# Side-chain swaps in a minibinder for a PPC domain protein

The surface this binder covers is a stretch of strands bordered by helices and loops, where tyrosines lie among charged and polar side chains. It belongs to a PPC domain-containing protein from Bacillota, and the binder is a 66-residue minibinder with three helices. Each verdict on binding comes from a prediction: structures and outcomes alike are computed, not measured.

Target sequence: MKCKKFGGTLVLRVDRGEELIQSIQNACERENVKFGSITGLGAVDHAVVGLYRVAEHRYYSNTFDGEMELTSLVGSVTEMSGRTYLHLHANFATADGQVVGGHLNEAVVSGTGEIFIQIIGGGLGRRADAVTGLNLFDL

Starting binder: QKRKPRTLRSRAMYAAEDAYDVLIEKGETEKAWALEAWAMEKFYTANAKETKELADQVERLLRALQ

Folding the sequences together gives this model.
């Protein structure tokens, strides 16, 4: 993975065979990004997405294999326990033109990944919430 | 049929999901919820080295539950 900072934006090229979440995590740690928003697109051949059922405090994962277009990636960078915390959602177009997606748990690049991280000044933490089981923005 | 993980990350995540299911089957809902909250924090903050350590840790937990 290659990354370069352009003003307040960190731009990533994620290469074939690399995993998106780890690539973004590594870039944020390298550049000491504490708070930001994430967008992206690309081509992948493996994706794991989830749906969170609040009453069960549980992600239900679905795995998709084969060449897919990463048509949208959105997310945030925050801090939790002194670490970079990533929260990403994505949609993937399959070969037959269907779209699958959800909470992004993993994606492996088959072509390229184009990722933009808009760095926001200051910082934002996460607060564990017992009712939802989610780590909420600590606002 | 077991899911075939492609990375250490998915291997660790699938093992955590399996451990959650075992705890629910045993009626240990509070422990299953605590595991999910712990896994969520760890997997959303882990770098590549930490992901390997998490995979080992979660797989040991799963074996101990079975």

Each variant is built on the current lead, meaning the best design so far, and compared with it. Swaps always refer to binder residues.

## M13R and Y44N

What happens when a helix 1 methionine becomes arginine and a helix 2 tyrosine becomes asparagine?

Prediction: The variant ranks higher and becomes the current lead. R13 keeps methionine's contact with target N105 and also reaches target Y59. N44 gives up target H103 but adds a hydrogen bond to target Y85, while its backbone still pairs with target L86. Binder R3 and E17 gain hydrogen bonds to target S61, and binder E50 no longer sits near the like-charged target E29. The added polar contacts may help, but neither swap can be credited alone.

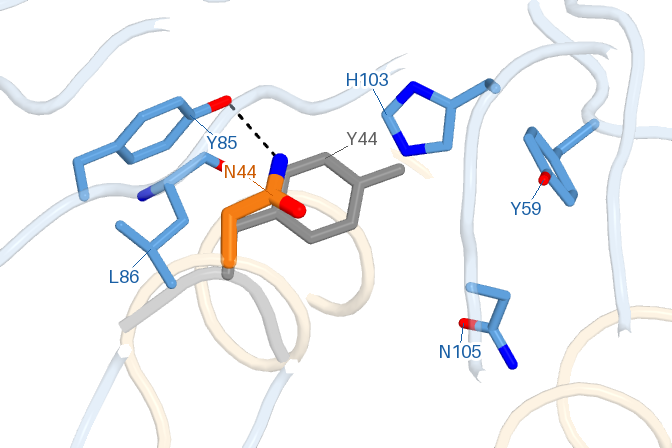
Y44N with target Y59, Y85, L86, H103 and N105; in close-ups the old side chain is gray, the new one orange and target residues blue. In every panel, a dashed line is a polar contact in that particular model; a bond that most other predictions lack is treated as absent in the text.

## L8D

Does replacing a helix 1 leucine with aspartate matter?

Prediction: It brings a predicted gain, and D8 is carried forward. Neither residue makes a lasting contact with the target. A salt bridge appears between binder E17 and target R58, so the benefit may be indirect; contacts at position 8 do not explain it.

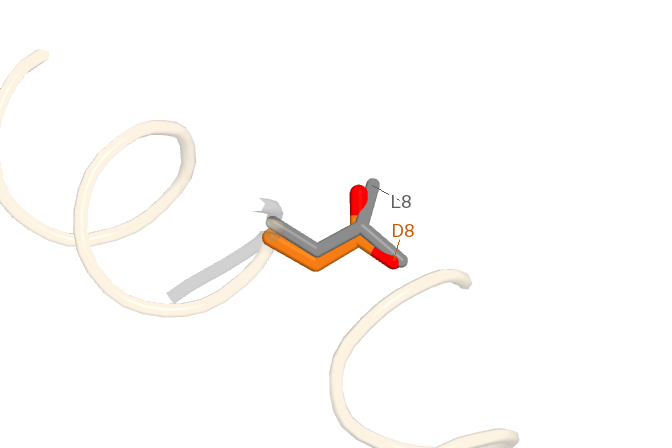
L8D, with no target residue near enough to draw.

## R6K, E41D, N44Q and E50I

How do three conservative swaps fare alongside an isoleucine in helix 3?

Prediction: The variant ranks far lower and is dropped. In the opening loop, K6 trades arginine's salt bridge with target D45 for one with target D65 and leaves target V108. In helix 2, the shorter D41 loses the hydrogen bond to target S81, while Q44 keeps the bonds to target Y85 and L86. I50 cannot form glutamate's salt bridge with target R83. Hydrogen bonds to target Q22, Q25 and S61 also vanish, so the cost probably has several sources.

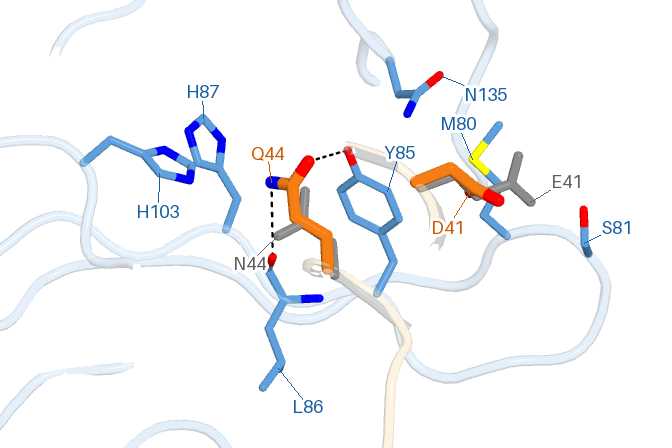
N44Q and E41D with target M80, S81, Y85, L86, H87, H103 and N135.

## R13W, Y14R, Y20L and M40F

What follows from changing three helix 1 side chains and placing phenylalanine in helix 2?

Prediction: A large predicted loss leaves the current lead in place. W13 hydrogen-bonds to target N105 but no longer reaches target Y59. Binder Y14 engages target V48 and T63, and binder Y20 engages target E56, H57 and R58; neither replacement holds a stable contact. F40 stays against target Y52 and exchanges target L134 for Y59. The salt bridge from binder E17 to target R58 also goes. New hydrogen bonds elsewhere apparently cannot offset the losses along helix 1.

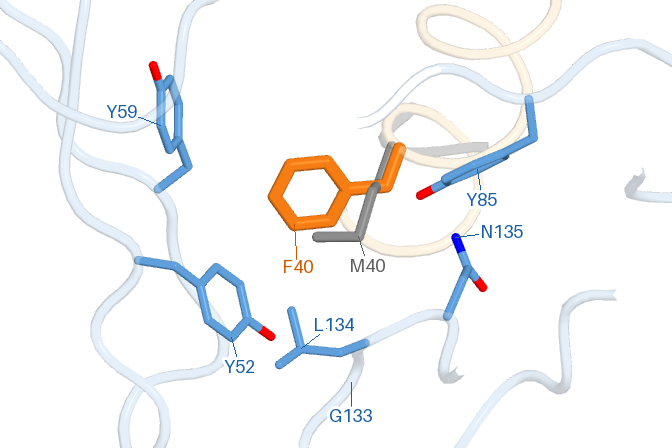
M40F with target Y52, Y59, Y85, G133, L134 and N135.

## A34E, M40Q, T45S and E50S

How does the design respond to three polar replacements in helix 2 and a serine in helix 3?

Prediction: The calculation disfavors the set, and it is discarded. Position 34 stays off the interface. Q40 only grazes target Y52 and L134, against which methionine rests. S45 still touches target R83 but loses threonine's packing with target Y85 and its backbone hydrogen bonds to target Q25 and R83. S50 removes the salt bridge to target R83, and binder A46 loses its bond to target Q22. Looser contact around target R83 is a plausible cause.

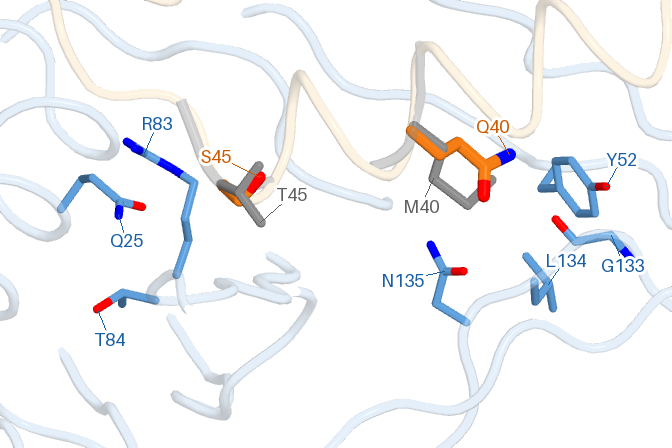
T45S and M40Q with target Q25, Y52, R83, T84, G133, L134 and N135.

## A16S

What does adding a hydroxyl to this helix 1 alanine do?

Prediction: The ranking is about the same, and A16 stays. Neither side chain consistently meets the target, which fits the lack of effect.

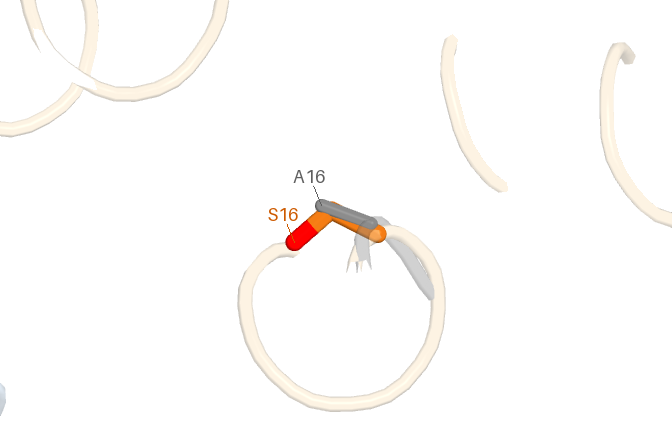
A16S, with no target residue close enough to show.

## Y20F

What if this helix 1 tyrosine loses its hydroxyl?

Prediction: The variant is roughly level with the current lead, which keeps Y20. Phenylalanine still lies against target H57 and R58 but cannot hydrogen-bond to the backbone of target E56. Binder W33 also stops packing against that residue. The hydroxyl's bond appears dispensable.

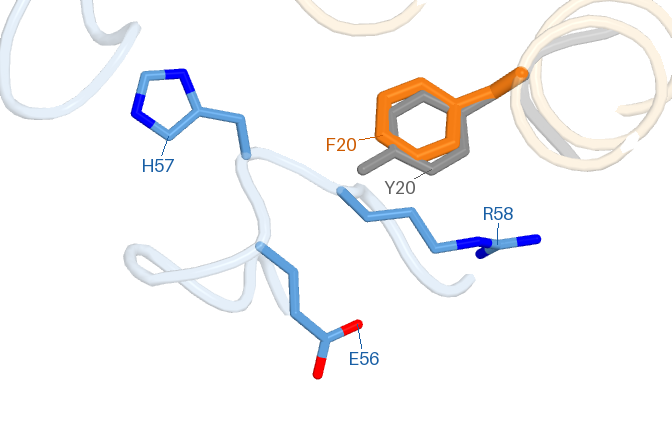
Y20F with target E56, H57 and R58.

## R9E and A46G

How does a charge reversal in helix 1 fare with a glycine in the loop after helix 2?

Prediction: The pair ranks lower and is not kept. R9 rests against target I21, Q22 and E106 and hydrogen-bonds to the backbone of target N105. E9 instead puts negative charge near target E19 and E106. G46 loses alanine's backbone bond to target Q22, and binder T45 loses its bond to target Q25. Charge repulsion and a more flexible loop are both reasonable explanations, and this variant cannot separate them.

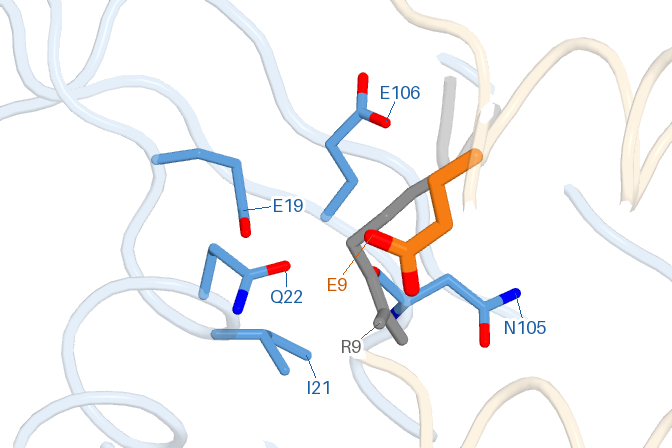
R9E with target E19, I21, Q22, N105 and E106.

## R63E

What does a charge reversal in helix 3 do?

Prediction: Little changes, and R63 remains. Neither residue has a steady partner on the target, so the charge here probably matters little to the interface.

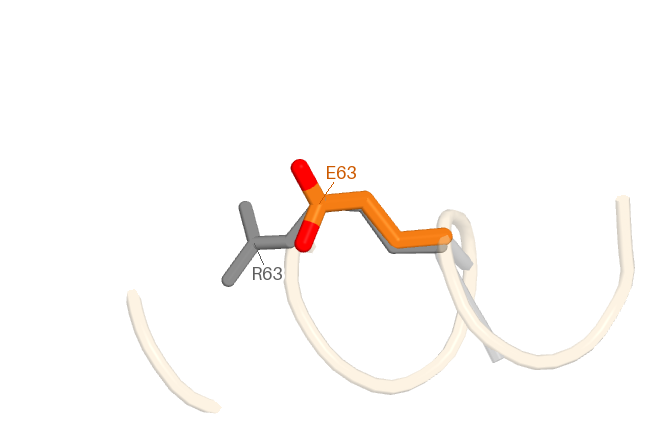
R63E, with no target residue within drawing range.

## A48S

How does serine compare with alanine early in helix 3?

Prediction: The two rank about equally, so A48 is retained. Alanine's backbone hydrogen bond to target Q22 gives way to packing against the same residue, apparently an even exchange.

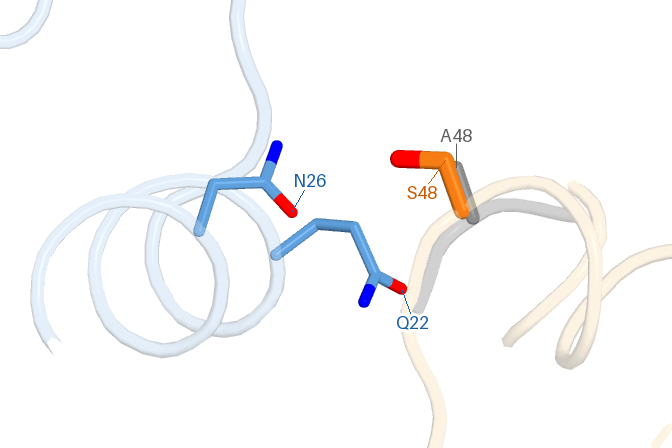
A48S with target Q22 and N26.

## Y20E

What happens when an acid replaces this helix 1 aromatic ring?

Prediction: There is no clear gain or loss, and Y20 stays. E20 replaces tyrosine's hydrogen bond and packing with a salt bridge to target R58, which binder I24 now also touches. Meanwhile binder E17 loses its own bridge to that arginine, and binder R3 loses its bond to target S61. The arginine seems simply to change acidic partners.

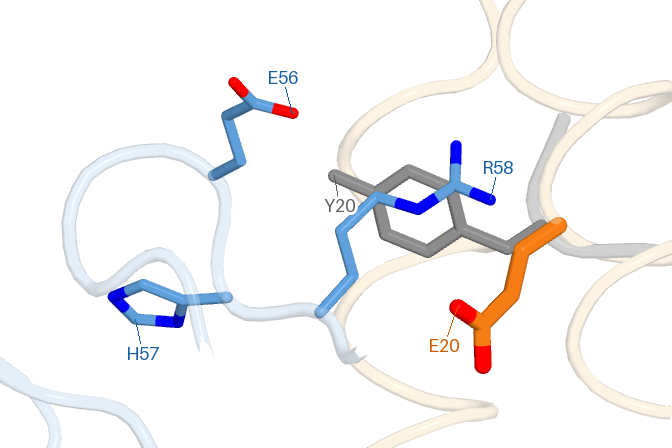
Y20E with target E56, H57 and R58.

## D21E, A39F, M40Q and T45S

What comes of a longer acid in helix 1 combined with three swaps in helix 2?

Prediction: The calculation favors this variant, and all four swaps enter the current lead. E21 preserves aspartate's salt bridge with target R58, although binder E17 loses its bridge there. F39, like alanine, has no lasting target contact. Q40 loosens methionine's packing with target Y52 and L134, and S45 keeps only the backbone bond to target R83. Elsewhere, binder T7 meets target E19, binder F43 meets target N105, and binder E50 again approaches target E29.

These contacts do not readily explain the gain. M40Q and T45S also occur in an earlier, lower-ranking variant, so the accompanying swaps seem to matter. F39 might adjust the binder's own packing, but that is conjecture.

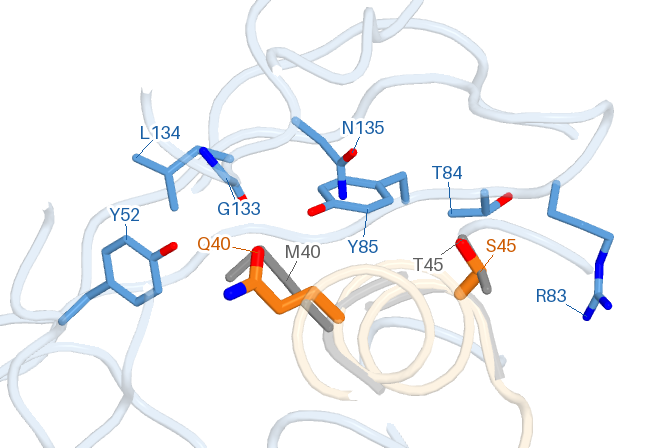
T45S and M40Q with target Y52, R83, T84, Y85, G133, L134 and N135.

## E41Q

What if this helix 2 glutamate becomes a neutral amide?

Prediction: The ranking hardly moves, and E41 is kept. Both residues lie against target M80 and hydrogen-bond to target S81, suggesting that reach and hydrogen bonding count for more here than charge.

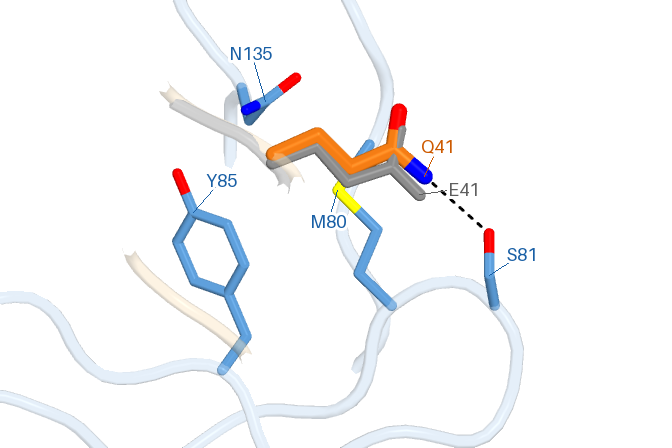
E41Q with target M80, S81, Y85 and N135.

## R6K, Y20H, E36D and A46L

How do two loop swaps fare together with one each in helices 1 and 2?

Prediction: The result is a predicted loss, and none is adopted. K6 again leaves target D45 and V108 and pairs with target D65. H20 retains only tyrosine's contact with target R58. Position 36 skims the target with either acid, and L46 keeps the backbone bond to target Q22. Binder T7 and R9 lose contact with target E19, though new hydrogen bonds reach target N105 and G133. Both variants containing R6K rank lower, which casts suspicion on lysine without isolating it.

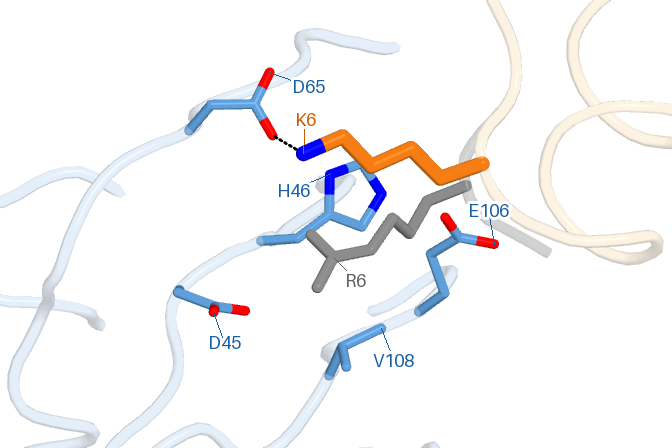
R6K with target D45, H46, D65, E106 and V108.

## W33H and Q40H

What do two histidines in helix 2 do?

Prediction: They are disfavored, and the current lead stands. H33 keeps tryptophan's hydrogen bond to the backbone of target E56 and its contact with target H57, but the smaller ring no longer packs against E56. H40, like glutamine, only brushes the target. Contacts with target E19 and a bond from binder E17 to the backbone of target S61 also disappear. Since the E56 packing is lost without penalty in Y20F, it is unlikely to be the whole explanation.

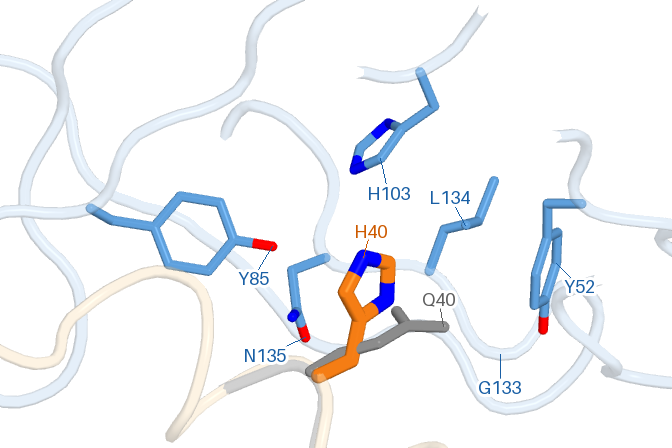
Q40H with target Y52, Y85, H103, G133, L134 and N135.

## F43L and A48G

What follows from smaller residues in helices 2 and 3?

Prediction: The variant ranks about level and is not carried forward. L43 only grazes target N105, where phenylalanine packs, while G48 preserves the backbone bond to target Q22. Binder R9 and A46 lose their contacts with that glutamine, and R9 also leaves target E19, evidently at little net cost.

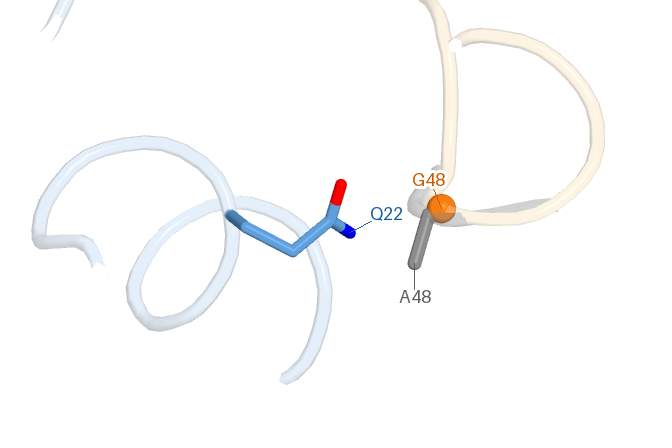
A48G with target Q22.

## The overall best design

The best design carries L8D, M13R, D21E, A39F, M40Q, Y44N and T45S. It ranks far above the start, and its interface is predicted with confidence.

Final binder: QKRKPRTDRSRARYAAEDAYEVLIEKGETEKAWALEAWFQEKFNSANAKETKELADQVERLLRALQ

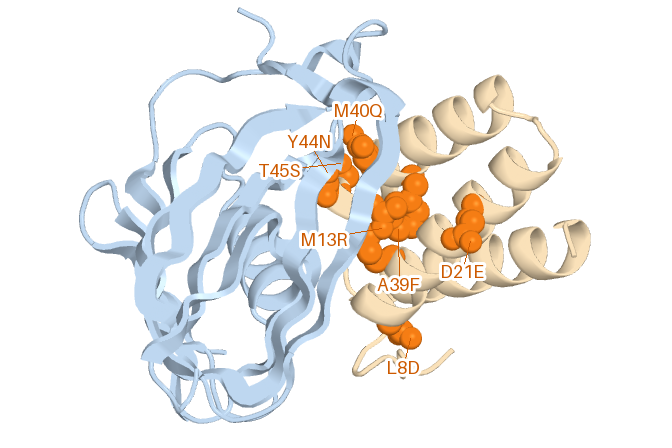
The whole final complex, with the target pale blue, the binder pale orange and side chains that differ from the start as orange spheres.

## What this target wants from a binder

The predictions favor a broad, largely polar interface. Near the binder's beginning, they favor long, basic arginines: R6 pairs with target D45, R9 lies beside target E19 and E106, and R13 spans target Y59 and N105. Binder T7, S10, Y14 and E17 supply hydrogen bonds to target E106, T63 and S61, and an acid at binder position 21 pairs with target R58.

Further along, the favored design has a large aromatic at 33 against target E56 and H57, glutamate at 41 reaching target S81 (glutamine does about as well), asparagine at 44 beside target Y85, and glutamate at 50 for target R83. The binder backbone from 45 to 48 bonds to target R83 and Q22. Away from direct contact, aspartate at 8 is the only swap that yields a predicted gain by itself. Binder position 20 accepts tyrosine, phenylalanine or glutamate, and positions 16, 48 and 63 tolerate the swaps tried.

The predictions disfavor variants with an acid at binder position 9, lysine at 6, arginine at 14, histidine at 33, a shortened acid at 41 or no acid at 50. Each of these comes bundled with other swaps, so they are choices to avoid provisionally, with their individual costs unresolved.